Nanobody mutants against Electrophorus galectin

The target was galectin from Electrophorus, possibly a single domain of it: MNGVVVQNMSFKAGQTLTVKGVPSIDSTNFAINVGNSSEDLALHINPRFDAHGDQQAVVCNSFQGGNWCQEHREGGFPFKQGEDFKIQITFNSEEFRIILPDGSEIHFPNRTGGKKYKYMHFEGEARIYSIEIK

The starting nanobody, numbered sequentially along the chain: QVQLQESGGGLVQAGGSLRLSCAASGSTFSTYDMGWYRQAPGKLRELVAAILSDGRIRYADSVKGRFTISRDNAKNTVYLQMNSLKAEDTAVYYCNALRLRGGRFSNYWGQGTQVTVSS

All structures and effects here came from comparing computed models, and none was measured.

1. The A50V/G102W mutant was expected to bind more weakly than the starting design. Both mutations added hydrophobic bulk, in CDR2 and CDR3 respectively. Neither the starting design nor the mutant had a reliable modelled placement on galectin, so there were no contacts to explain the difference. Both mutations were dropped.

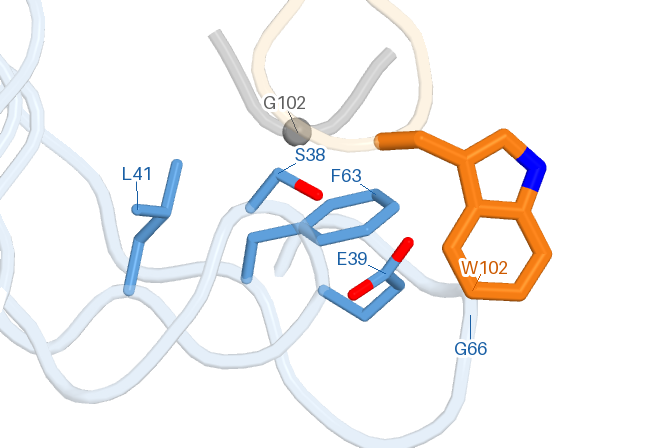
G102W near target S38, E39 and F63, with the old side chain gray, the new one orange and the target's residues blue. In every panel, a dashed line is a polar contact in that particular model; a bond that most other predictions lack is treated as absent in the text.

2. With F105Y, the predicted grip on the target was tighter than before. The nanobody now took up a defined position, in which CDR3 residue Y105 hydrogen-bonded to target N29 and lay against target N29, E123 and G124. The added hydroxyl may have helped it settle there, though the starting design offered no trustworthy contacts for comparison. This became the best design so far.

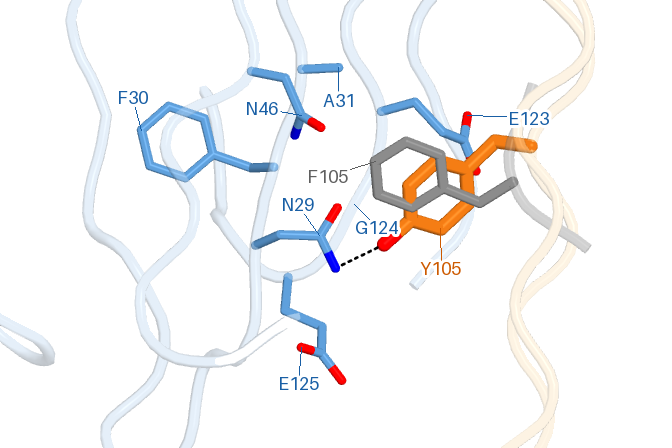
F105Y with target N29, E123 and G124.

3. The likely effect of L98V was that binding got much weaker. L98, in CDR3, had rested against target H52, and the mutant could not be placed with confidence. Valine is shorter and branches next to the backbone, so it may have failed to reach the histidine. Leucine stayed.

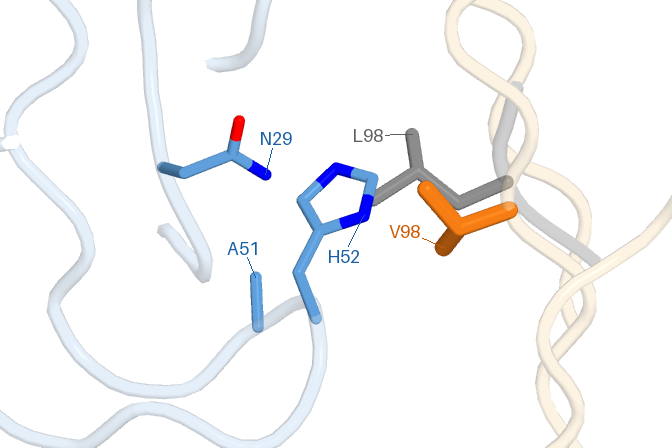
L98V beside target N29, A51 and H52.

4. The N107K mutant lost a great deal of predicted affinity. N107, in CDR3, had only grazed target T28, N29 and E125, yet with lysine there the model no longer settled on a binding position. Such faint contacts did not explain so large a loss, and the mutation was set aside.

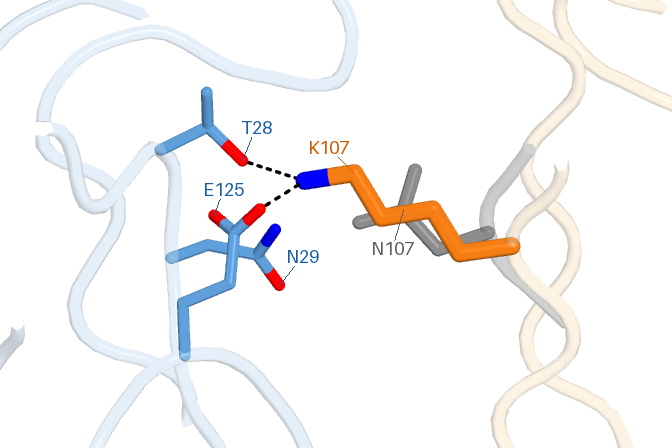
N107K near target T28, N29 and E125.

5. For D33Y/L98I, the computed result was much weaker binding. Both original residues had leaned on target H52, and D33, in CDR1, had also hydrogen-bonded to it. The mutant had no dependable placement. Replacing a small carboxylate with a large ring, or moving the branch point at position 98, could each have disturbed the fit around the histidine. Neither was kept.

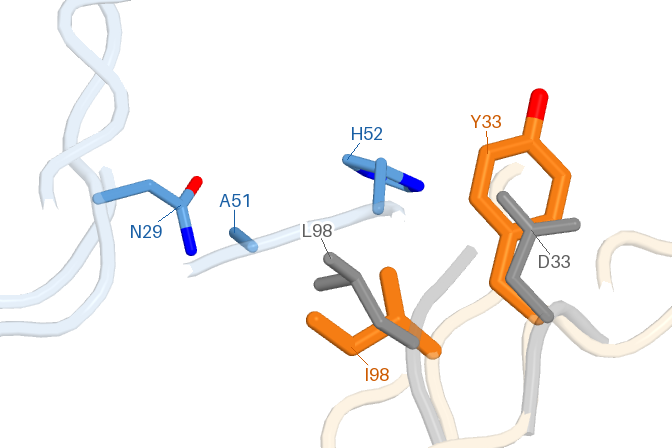
D33Y/L98I laid onto the earlier design's pose, with target N29, A51 and H52.

6. Owing to R58N/Y105L, the modelled complex weakened. R58, in CDR2, had formed a salt bridge with target D54 and touched target G53, while the binder's Y105 had sat against target N29, E123 and G124. The mutant lacked both the positive charge and the aromatic ring, and its position became uncertain. Either loss could have been responsible, and both mutations were discarded.

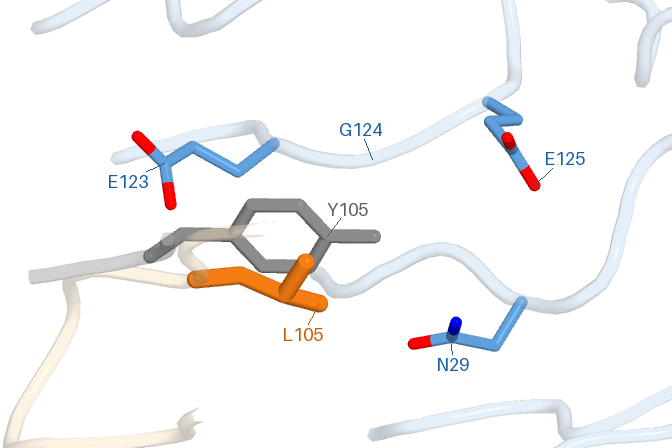
Y105L with target N29, E123 and G124.

7. The D33S/Y105R mutant was expected to bind far more weakly than the best design so far. Serine shortened and neutralized the side chain that had bonded to target H52, and a flexible, charged arginine replaced the ring beside target N29, E123 and G124. No convincing arrangement emerged, despite the acidic target residues near position 105. The two effects could not be separated, and neither mutation was retained.

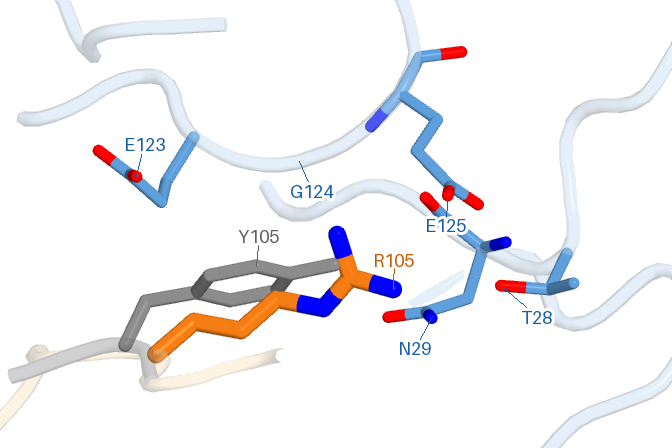
Y105R laid onto the earlier design's pose, near target N29, E123 and E125.

8. With D33G/G103Y, the predicted grip was much looser than before, and the binding position was again unresolved. D33G removed the side chain that had bonded to target H52. The backbone of G103, in CDR3, had hydrogen-bonded to the backbone of target S38 and to target H121, a close approach that may have left little room for tyrosine. Either mutation could have done the damage, and both were dropped.

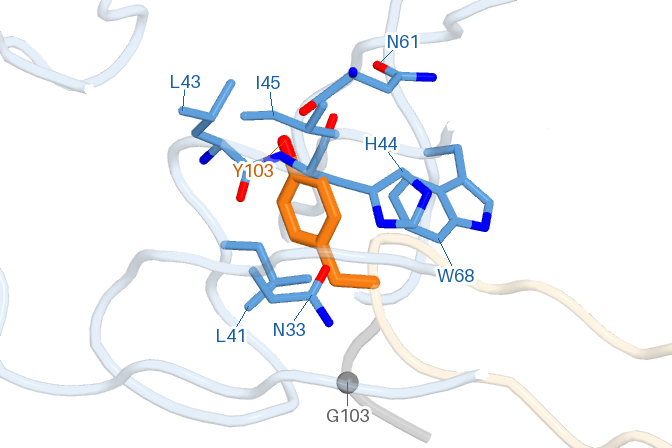
G103Y laid onto the earlier design's pose, among target N33, L41, H44 and W68.

9. The likely effect of L100D/R104Y, both in CDR3, was that binding got stronger. Position 100 kept its backbone hydrogen bond to target W68, and the aspartate lay against that tryptophan where the leucine had touched target H52. It also came close to the like charge of target E123. R104 gave up a salt bridge with target E39, leaving Y104 just brushing target S38 and E39, and the binder's Y105 stopped packing against target N29. These contacts did not readily explain the gain, and neither mutation could be credited alone. The double mutant became the best design so far.

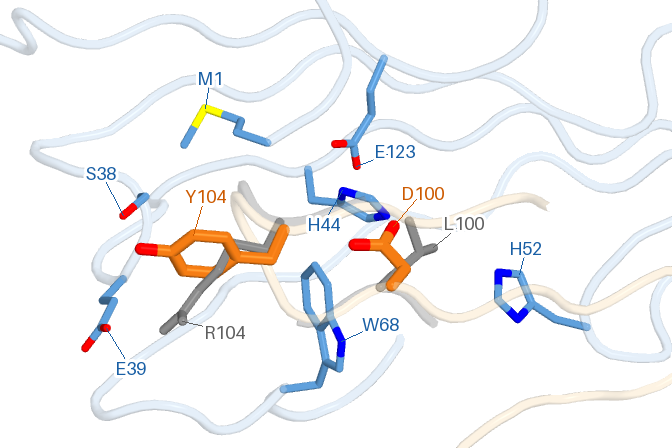
L100D/R104Y with target S38, E39, H52, W68 and E123.

10. The D33T mutant lost much of its predicted affinity. The aspartate had hydrogen-bonded to target H52, and with threonine the nanobody had no reliable placement. Because this mutation came alone, it showed that position 33 mattered in itself. Threonine can form hydrogen bonds, but it probably lacked the reach or charge that suited the histidine. D33 stayed.

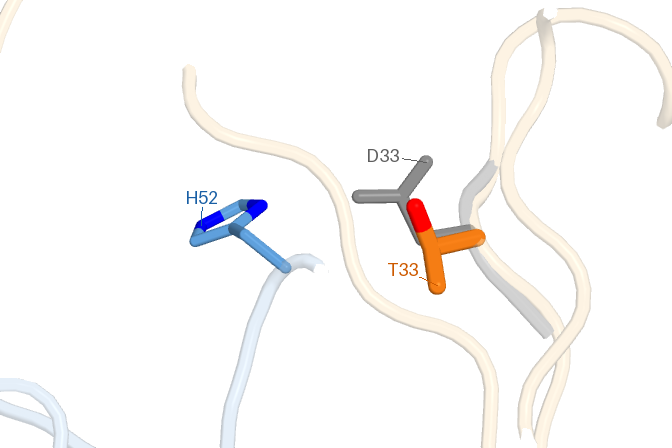
D33T laid onto the earlier design's pose, beside target H52.

11. For Y105F, the computed binding was essentially unaltered. The ring lost its hydrogen bond to target N29 but packed more broadly, against target N29, F30, A31, E123 and G124, and its backbone bonded to E123. Elsewhere in CDR3, D100 moved clear of target E123 and bonded to target H44, R101 formed a salt bridge with target E39, and Y104 bonded to target Y119. Hydrogen bonds from the binder's G103 to target S38 and from its N107 to target E125 disappeared. Gains and losses apparently cancelled, so the hydroxyl seemed dispensable in this design. The best design so far kept Y105.

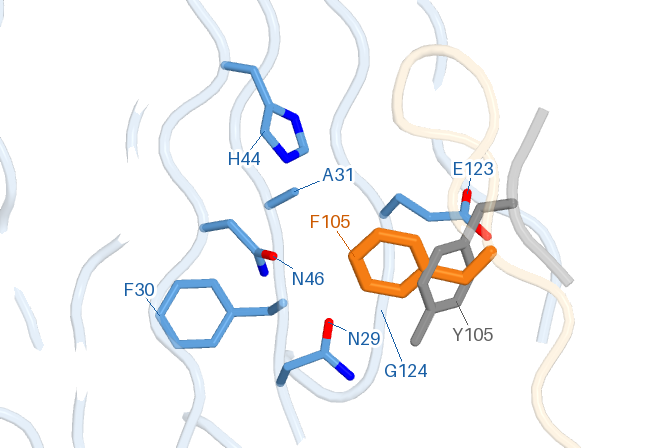
Y105F with target N29, F30, A31, E123 and G124.

12. Owing to L98E/Y105F, the modelled complex strengthened greatly. E98 lay against target A51 and H52 as leucine had, and added a hydrogen bond to the backbone of H52. F105 made the same contacts as in mutant 11, again with D100 bonding to target H44 and the G103 and N107 bonds lost. The nanobody also shifted, so that framework residue Y37 hydrogen-bonded to target D50 and CDR2 residue R56 formed a salt bridge with target E71. Since Y105F alone had made little difference, the gain pointed to L98E, perhaps helped by F105. Glutamate presumably suited this loop because it could both pack and accept a hydrogen bond. Both mutations were carried forward.

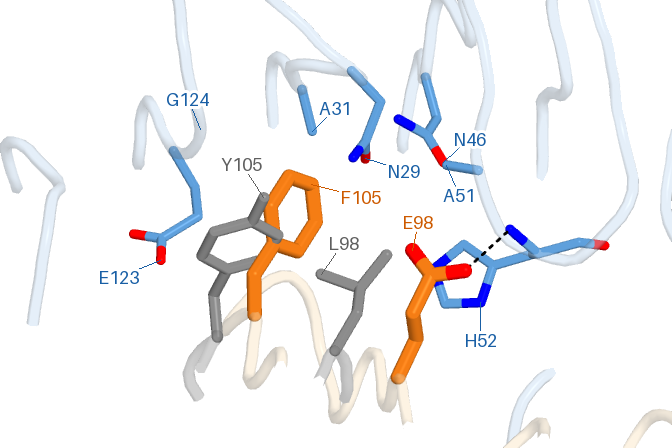
L98E/Y105F with target N29, A31, A51, H52 and E123.

13. The D100E mutant was expected to bind far more weakly than the best design so far. D100 had hydrogen-bonded to target H44 while resting on target W68 and bonding to it through the backbone. Glutamate kept the charge but gave no well-defined complex, which suggested that the extra methylene pushed the carboxylate out of position. Aspartate was retained.

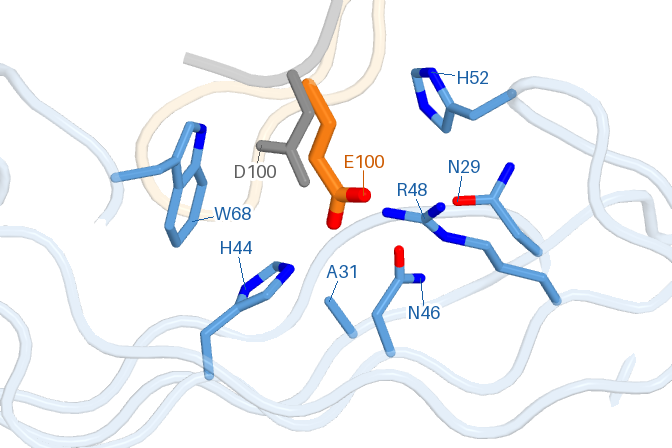
D100E laid onto the earlier design's pose, near target H44, N46, R48 and W68.

14. With L52G, the predicted grip was much looser than before. The binder's L52, in CDR2, had packed against the target's H52, and without it the placement became unreliable. Glycine removed that hydrophobic cover and may also have made CDR2 more flexible. Leucine stayed.

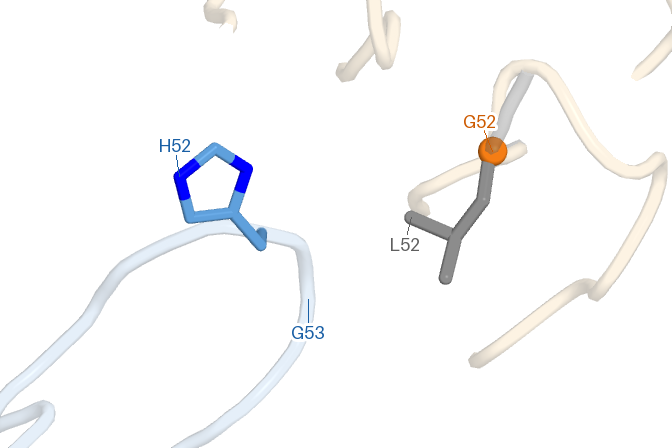
L52G laid onto the earlier design's pose, with target H52 and G53.

15. The likely effect of N107K was now that binding got stronger. N107 had made no consistent contact in this design, whereas the longer lysine hydrogen-bonded to target T28. The same mutation had fared very badly in mutant 4, so its value evidently depended on the rest of the binder, perhaps on the shift seen in mutant 12. This became the best design so far.

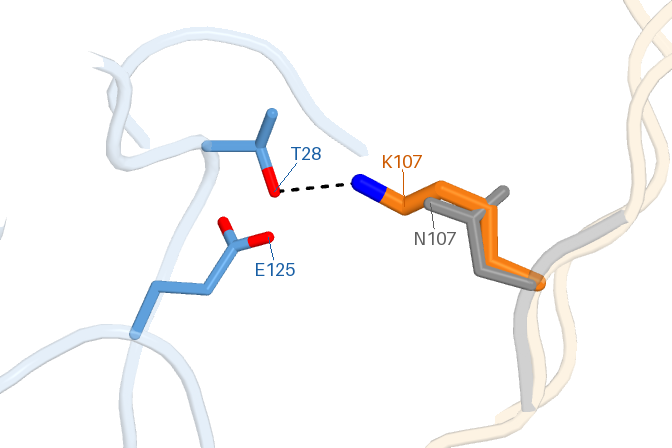
N107K with target T28 and E125.

16. The D33G mutant lost predicted affinity heavily. Glycine could not make the side-chain hydrogen bond to target H52, and the model found no secure position for the nanobody. As with threonine earlier, the result suggested that the carboxylate anchored CDR1 to the histidine. D33 was kept.

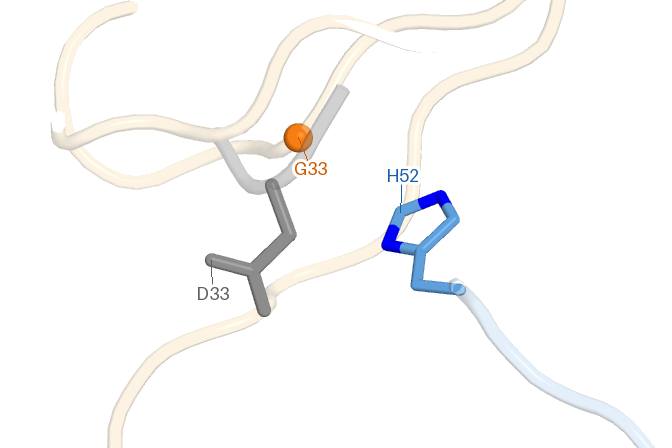
D33G beside target H52.

17. For E98L, the computed binding was much weaker. Leucine still packed against target A51 and H52, but the hydrogen bond to the H52 backbone was gone, as was the one from the binder's Y37 to target D50. Packing alone thus appeared insufficient, which supported crediting glutamate for the gain in mutant 12. E98 stayed.

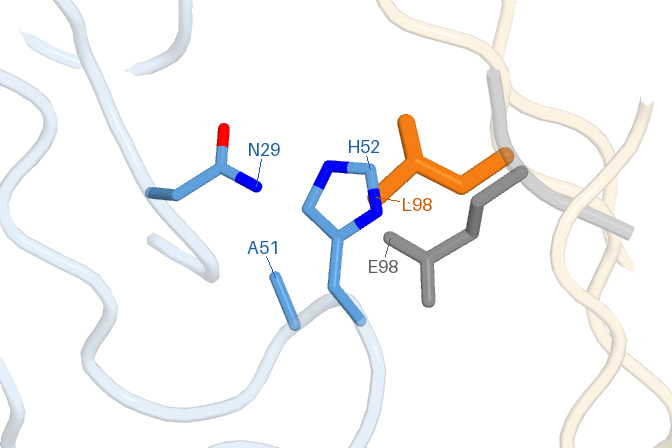
E98L with target N29, A51 and H52.

The best design overall was mutant 15, carrying L98E/L100D/R104Y/N107K, with position 105 back at its original phenylalanine. It had a confidently modelled interface and was predicted to bind far better than the starting design.

Its sequence was: QVQLQESGGGLVQAGGSLRLSCAASGSTFSTYDMGWYRQAPGKLRELVAAILSDGRIRYADSVKGRFTISRDNAKNTVYLQMNSLKAEDTAVYYCNAERDRGGYFSKYWGQGTQVTVSS

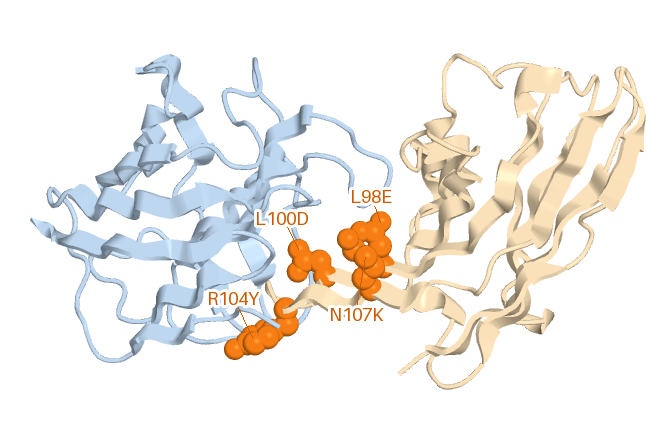
The whole final complex, with the target pale blue, the binder pale orange and the side chains that differ from the start as orange spheres.

Above all, the predictions favored surrounding target H52 with three binder residues: an aspartate at 33 to hydrogen-bond to it, a leucine at 52 to pack against it, and a glutamate at 98 to bond to its backbone. Binder Y37, L47 and R58 met neighbouring target D50 and G53, and R56 paired with target E71, although both arginines lay near the like charge of target R73.

In the rest of CDR3, the predictions favored a short acid at 100 against target H44 and W68, and an aromatic ring at 105 over target N29 to A31, E123 and G124. Binder R101 paired with target E39, and Y104 met target Y119 and H121, though neither residue was tested alone. Lysine at 107, reaching target T28, helped only in the later design. The changes to avoid were replacing D33, stripping the side chain from 52, putting leucine or valine at 98, and lengthening the acid at 100. Non-aromatic residues at 105 and bulky ones at 102 or 103 also fared poorly, but were seen only alongside other mutations.